Reviewing a minibinder against a YlxR family protein

The site on this target, a YlxR family protein from Bacillota, posed the problem of covering nonpolar surface in the midst of charge. Its helices presented alanine, valine, isoleucine, proline and tyrosine among glutamates and lysines, whose side chains offer hydrocarbon stems but end in groups that need water or a polar partner.

The target sequence was: MKKPVVRTCIACRQEKEKKQMLRIVRDKDGNIKLDFTGKASGRGAYICDDPACIEKCVRHKLIGRALNAPVSDEVYEYIAKEYAKSKN

The starting design, a helical minibinder of 90 residues, was: GEEEEEKEYKAKLKSLRKGNISNIVLEDMVVEMLSKKPSVSKKKMRKIIIAVIEDFMKNRGNISFAELIKNIKKYVRDFLSKNGYAYLLQ

A model of the two together, with the target as the first chain:
């Protein structure tokens, strides 16, 4: 039996299985992307696949806090757009 | 002049997007629907985006982001249809 991997959501602060989450990852070029597969290499932050959590993240700019680095408004706009496209 | 008007539209869009996920995705939906229409200049696109966002804020301000993304294409189509942009919906 495989033990599920859990992560804490940066927005709601609940632990969920990694498979139920979206990953915000900084790639090797420094670009921040929304990883729907969960398989991108590197460290990242996790957020529920839930529009309420995504909204909180964008409203309160939670990625910069989670990564302990400044994150531009354009990154939050990109995350919002990519999330919305994934739900169409 | 025209250069100053362009700056005002860009500044207004930047302000509307800041911290507001619904406005961000409304803009993106308008661009997605209209970007390939040759009759839509950059100036017209910005004007439509601002009008859509302002209509949403005025008339749909109580709709959650979750509800918006379920119906976003319909909402934008309805706005265009009712506000003189029906010719863009082919």
């Amino acid at each position: 039996m495989k033990k599920p991997v859990v992560r804490t959501c940066i927005a709601c602060r609940q632990e969920k299985e990694k498979k139920q989450m979206l990953r915000i990852v900084r790639d090797k070029d420094g670009n921040i992307k929304l990883d729907f597969t969960g398989k991108a290499s590197g460290r990242g932050a996790y957020i529920c696949d839930d529009p309420a959590c995504i909204e909180k993240c964008v409203r309160h700019k939670l990625i910069g806090r989670a990564l302990n680095a400044p994150v531009s408004d354009e990154v939050y706009e990109y995350i919002a757009k990519e999330y919305a496209k994934s739900k169409n | 002049g025209e250069e100053e008007e362009e700056k005002e539209y860009k500044a207004k869009l930047k302000s509307l997007r800041k911290g507001n996920i619904s406005n961000i995705v409304l803009e993106d939906m308008v661009v997605e629907m209209l970007s390939k229409k040759p009759s839509v200049s950059k100036k017209k696109m910005r004007k439509i985006i601002i009008a859509v966002i302002e209509d949403f804020m005025k008339n749909r301000g109580n709709i959650s982001f979750a509800e918006l993304i379920k119906n976003i294409k319909k909402y934008v189509r309805d706005f265009l249809s009712k506000n003189g942009y029906a010719y863009l919906l082919q």

However plausible they seem, the structures and binding effects described here were computed, and none was measured.

In the starting model, the binder's second helix laid I21, I24, V25 and D28 against the target, and its fourth helix added F65, A66 and I69. From the first helix, R17 formed a salt bridge with target E77, while the neighboring loop residue K18 lay close to target K61. Each mutant made one change to the running best, initially the starting design, and was compared with it.

I24H, in the binder's second helix, was predicted to impair binding severely. The isoleucine had rested against target E77, A80 and K81, whereas the histidine mutant could not be placed on the target with confidence. A flat, polar ring may have been a poor match for a surface made of an alanine methyl group and the stems of charged side chains. The starting design remained the running best.

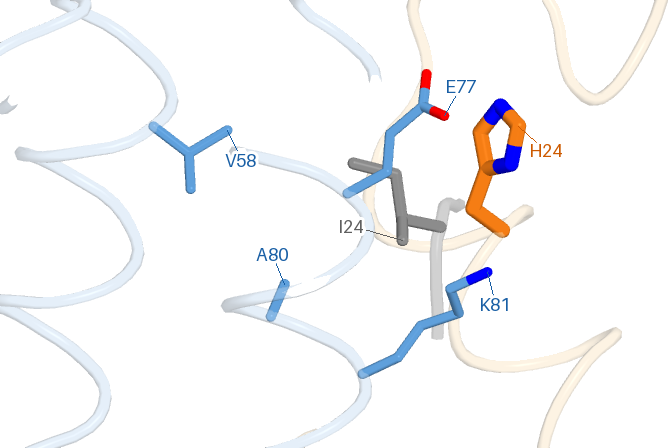
The I24H change, with the old side chain in gray, the new one in orange, and target V58, E77, A80 and K81 in blue. In every panel, a dashed line is a polar contact in that particular model; only those that persist from model to model count as bonds in the text.

With I24V, predicted binding was essentially unchanged. Valine, one carbon shorter, still touched target E77 and K81 but no longer reached A80. Elsewhere, binder I21 lost target I54 and E55, binder F65 traded Y83 for I54, and binder M29 met target N88. A smaller branched side chain was apparently accommodated with some resettling, but it brought no advantage and was not kept.

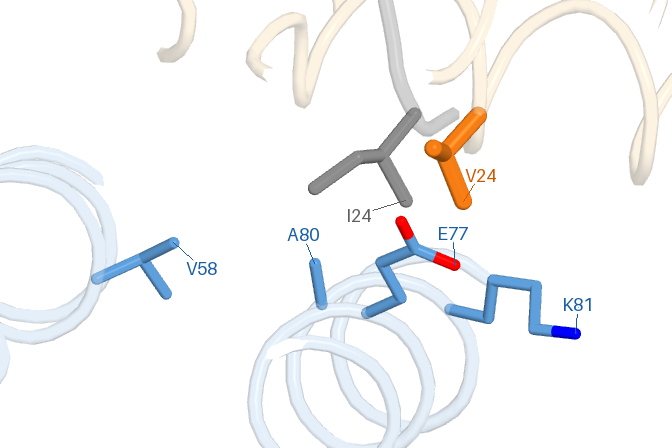
I24V beside target V58, E77, A80 and K81.

The mutant I69R, in the fourth helix, was far inferior by the score. Isoleucine had leaned on target K87, and with arginine no reliable arrangement of the complex emerged. Placing a positive charge beside that lysine, while giving up a compact nonpolar side chain, was a plausible cause.

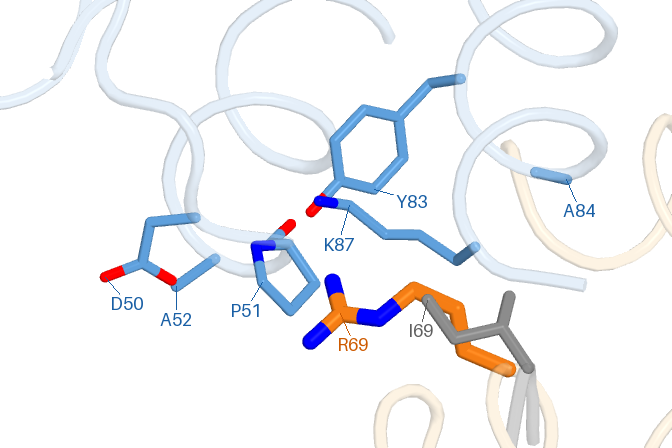
I69R overlaid on the earlier design's pose, with target D50, P51, A52, Y83, A84 and K87.

K18R, in the loop after the first helix, made no appreciable difference to predicted binding. Arginine gained a salt bridge to target D73 but, like lysine, stayed near the positive charge of target K61. The new ion pair may have been worth little because water competes well for charges at the edge of an interface. Lysine was retained.

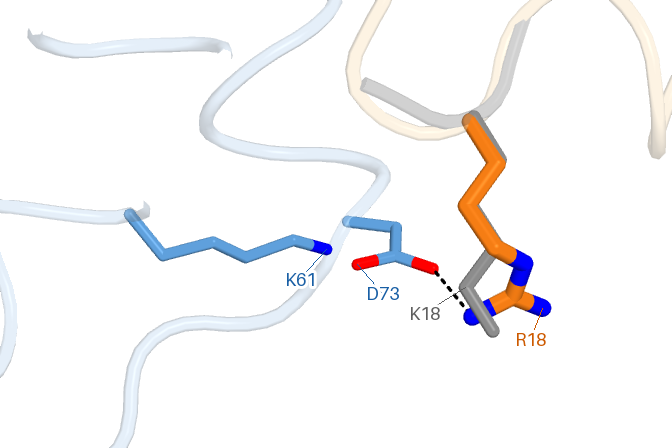
K18R with target K61 and D73.

I49A, in the third helix, was predicted to improve binding. Neither isoleucine nor alanine made a lasting contact with the target, so the contacts did not explain the gain. An indirect effect on how the binder's helices fitted together was possible, though unproven. This mutant became the running best, and A49 was carried forward.

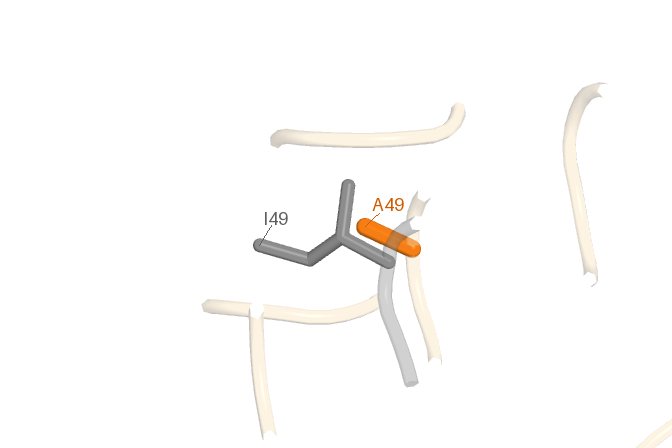
I49A, with no target residue near enough to be drawn.

The loop change G19D left predicted binding about where it was. Glycine had only grazed target V58 and R59, and aspartate found no consistent partner. Although the target's arginine was nearby, the added negative charge produced no salt bridge, and the change was set aside.

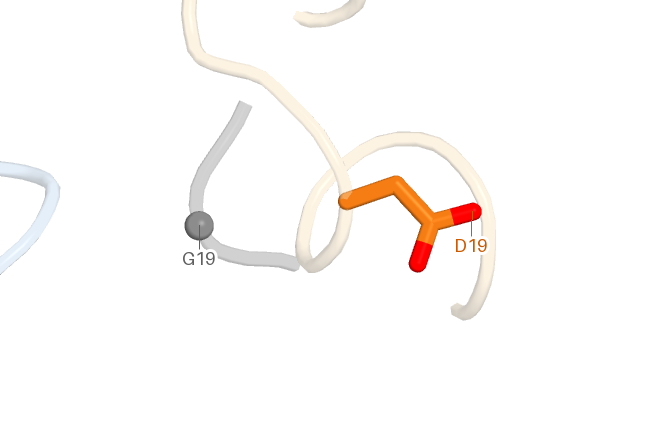
G19D, with the old binder overlaid on the new pose and no target residue within drawing range.

A66S, in the fourth helix, was expected neither to help nor to hurt. Serine sat against target P51 just as alanine had. The contact seemed to accept either small side chain, with the hydroxyl adding no new interaction across the interface, so alanine stayed.

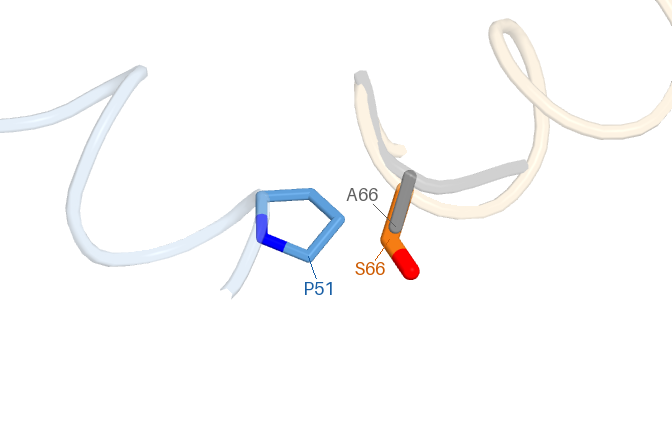
A66S next to target P51.

Predicted binding was reduced by R17N, in the first helix. Arginine had both lain along target E77 and paired with its charge. The shorter, neutral asparagine held no regular contact with the target, and binder I24 also lost touch with target A80. This suggested that arginine's reach and charge helped to secure this side of the interface.

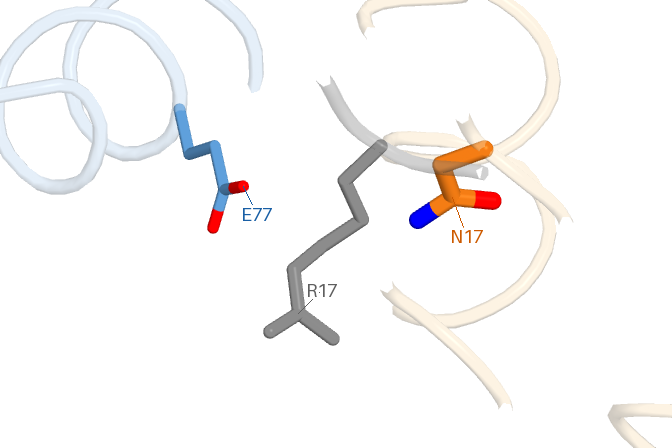
R17N with target E77.

I21A, in the second helix, was predicted to stabilize the complex. Isoleucine had contacted target I54, E55, V58 and A80, and alanine kept only E55 and V58. Binder F65, however, now reached target I54. One reading was that the bulky isoleucine had crowded this patch, and that trimming it let the phenylalanine settle in. The new contact was probably not the whole explanation, since it had also appeared with I24V without benefit. The running best now carried both I49A and I21A.

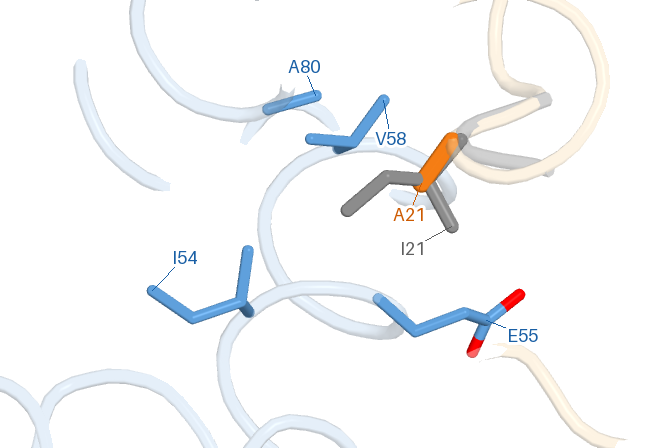
I21A among target I54, E55, V58 and A80.

The mutant K43V, in the third helix, was about level with the running best by the score. Neither residue engaged the target in a sustained way, which was consistent with the exchange of a charge for a nonpolar group mattering little here. It was not adopted.

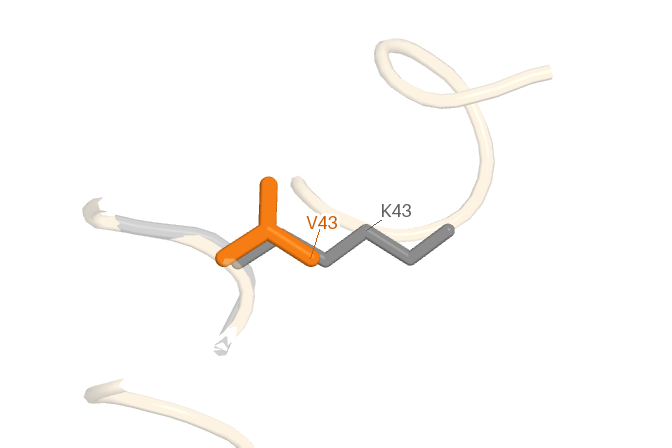
K43V, with no target residue close enough to appear.

I24R was predicted to destabilize the complex greatly. In place of isoleucine's fit against target E77, A80 and K81, there was no trustworthy bound arrangement. Arginine might in principle have paired with E77, but it would also have brought a long, positively charged side chain next to K81. As with histidine, a larger polar group seemed ill suited to this spot.

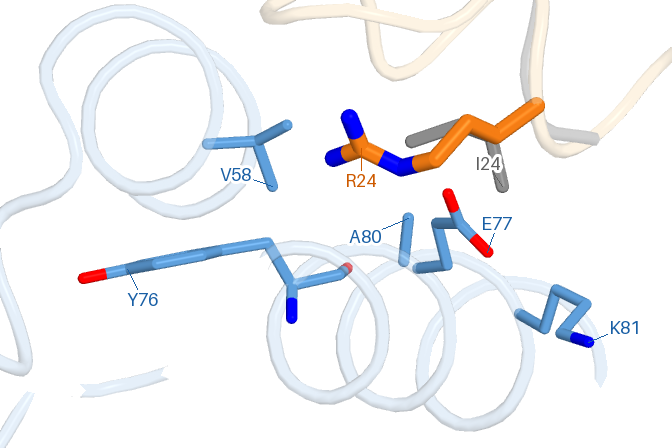
I24R superimposed on the earlier design's pose, with target V58, Y76, E77, A80 and K81.

For I69L, predicted binding was much the same. In the running best, isoleucine touched target Y83, A84 and K87 and made a backbone hydrogen bond to N88. Leucine retained only the contacts with Y83 and A84. Set beside the arginine result, this implied that nonpolar character mattered more at position 69 than exact shape or that hydrogen bond. Isoleucine stayed in place.

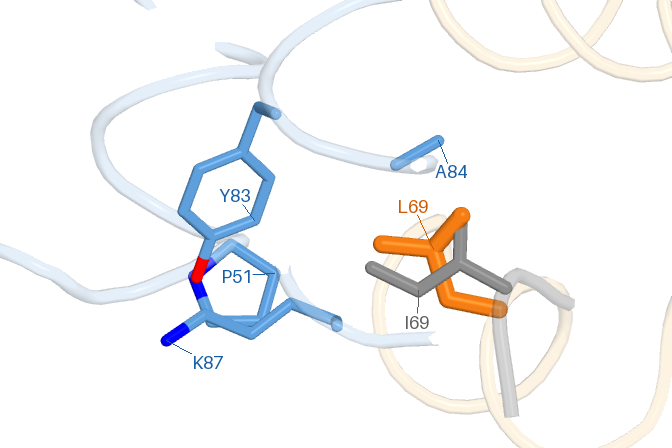
I69L near target P51, Y83, A84 and K87.

I24P was expected to hurt binding badly. Proline still met target E77 and K81 but missed A80. Binder R17 stopped lying against target E77, binder A21 lost E55, and binder K18 was no longer close to K61. Valine had given up A80 without penalty, so the likelier cause lay in the backbone: proline lacks the amide hydrogen used in helical hydrogen bonding and may have distorted the second helix.

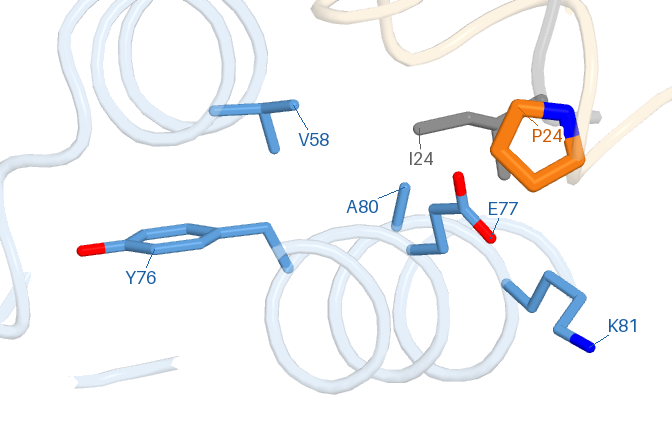
I24P with target V58, Y76, E77, A80 and K81.

D28N, also in the second helix, had no clear effect on predicted binding. Both side chains rested on target K81. The aspartate had not formed a salt bridge with that lysine in the model, which may be why a neutral amide of similar size served equally well. The running best was unaltered.

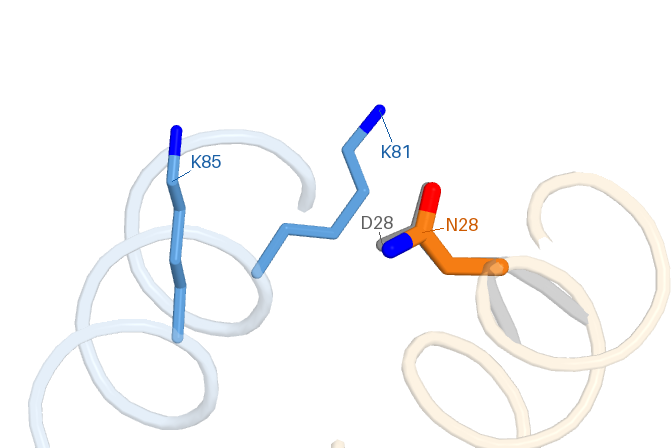
D28N beside target K81 and K85.

The mutant R17W was inferior by the score. Tryptophan kept surface contact with target E77 but could not reproduce the salt bridge. Binder A21 also lost target E55, and binder K18 moved out of range of K61. Since a small amide and a large aromatic ring had both fallen short, the positive charge looked like the important property of R17.

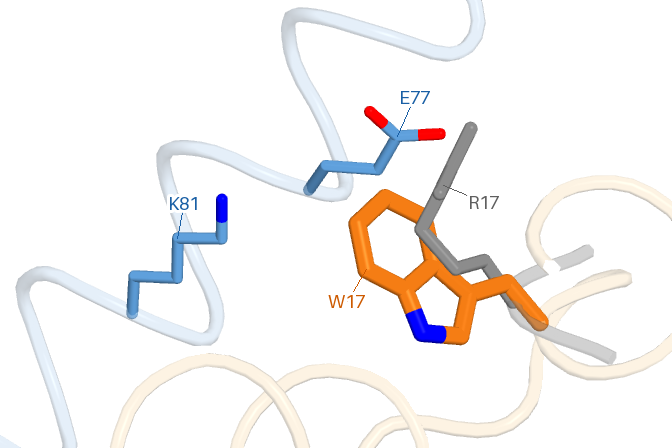
R17W with target E77 and K81.

Predicted binding held roughly steady with V25L, in the second helix. Valine had covered target A80 and A84, whereas leucine lay against K81 and A84. Meanwhile binder F65 lost target Y83 and binder I69 lost K87. The extra bulk seemed to redistribute contacts without improving the fit, and valine was kept.

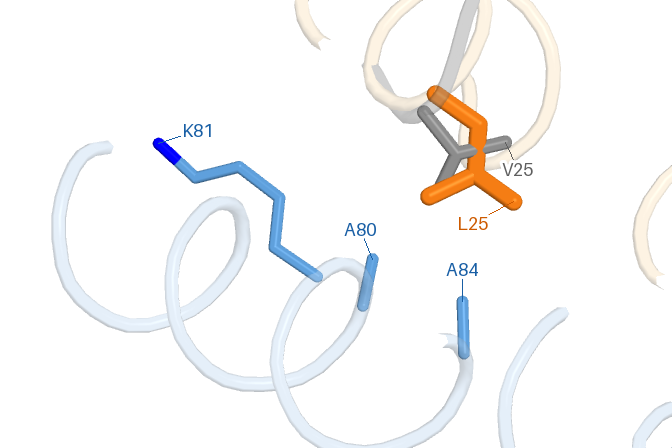
V25L against target A80, K81 and A84.

F65L, in the fourth helix, was predicted to impair binding. Leucine preserved the contacts with target P51, I54 and E55 but did not extend to Y83. Binder A21 also lost target E55, and binder I69 lost K87. Because the Y83 contact had disappeared harmlessly in other mutants, the cost more likely reflected the broad aromatic ring's overall fit than any one partner.

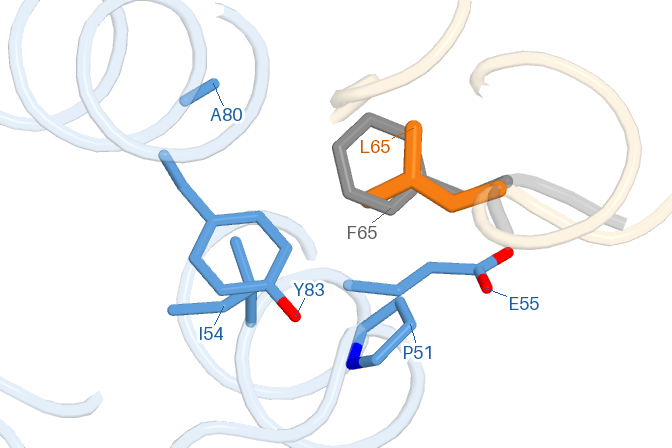
F65L among target P51, I54, E55, A80 and Y83.

With I24N, predicted binding was sharply reduced. The contacts of isoleucine with target E77, A80 and K81 gave way to a complex whose geometry was too uncertain to interpret. Asparagine is not large, so excess bulk could not account for every loss at this position. Its amide may have been costly to withdraw from water.

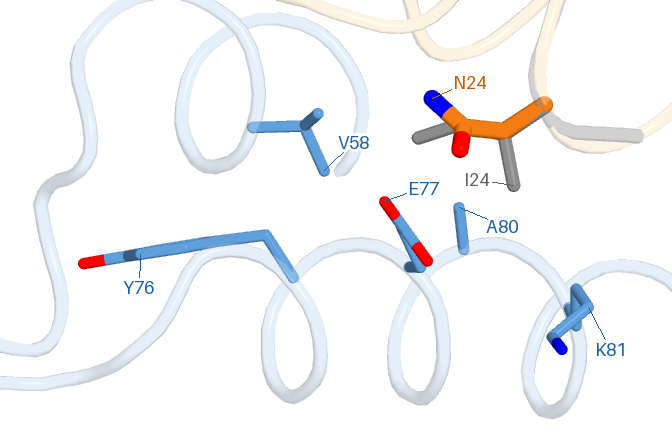
I24N placed on the earlier design's pose, with target V58, Y76, E77, A80 and K81.

I24T was about equal to the running best by the score. Like valine, threonine touched target E77 and K81 and let go of A80. Binder K18 gained a contact with target D73, while binder I69 lost A84. Threonine shares branching at the beta carbon with isoleucine and valine, which suggested that a hydroxyl was acceptable as long as that compact, methyl-bearing shape remained. The change was not carried forward.

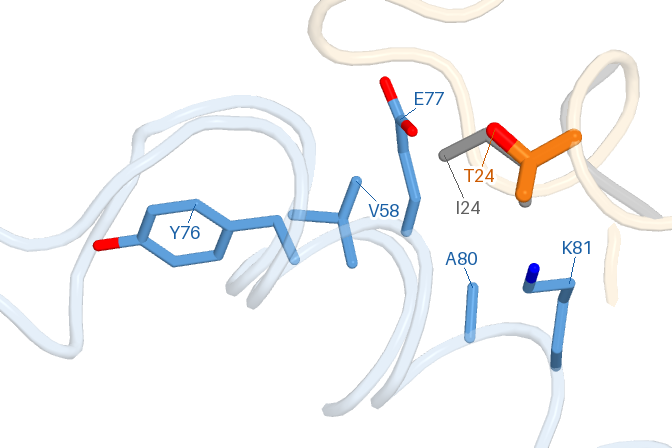
I24T alongside target V58, Y76, E77, A80 and K81.

The best design overall combined I49A and I21A. It was far superior to the starting design by the score, and its interface was predicted with confidence.

Its sequence was: GEEEEEKEYKAKLKSLRKGNASNIVLEDMVVEMLSKKPSVSKKKMRKIAIAVIEDFMKNRGNISFAELIKNIKKYVRDFLSKNGYAYLLQ

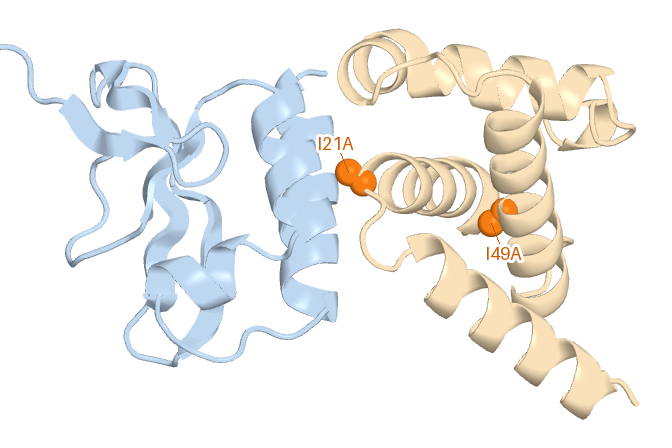
The whole final complex, with the target in pale blue, the binder in pale orange, and the side chains changed by I21A and I49A as orange spheres.

Taken together, the predictions favored a binder that met this target with nonpolar side chains from its second and fourth helices, supported by a salt bridge from the first. Binder position 24, facing target E77, A80 and K81, called for a compact beta-branched residue: isoleucine, valine or threonine. Position 17 did best with arginine paired to target E77. Position 65 preferred phenylalanine to leucine across target P51, I54, E55 and Y83, and position 69 accepted either isoleucine or leucine against Y83 and A84. Alanine was favored over isoleucine at position 21, opposite target E55 and V58, and also at position 49, for reasons the contacts did not reveal.

The predictions were indifferent to the single alternatives tried at binder positions 18, 19, 25, 28, 43 and 66, even where one added a salt bridge. They argued most strongly against histidine, arginine, asparagine or proline at position 24 and arginine at position 69, and also against giving up the charge of R17 or the aromatic ring of F65.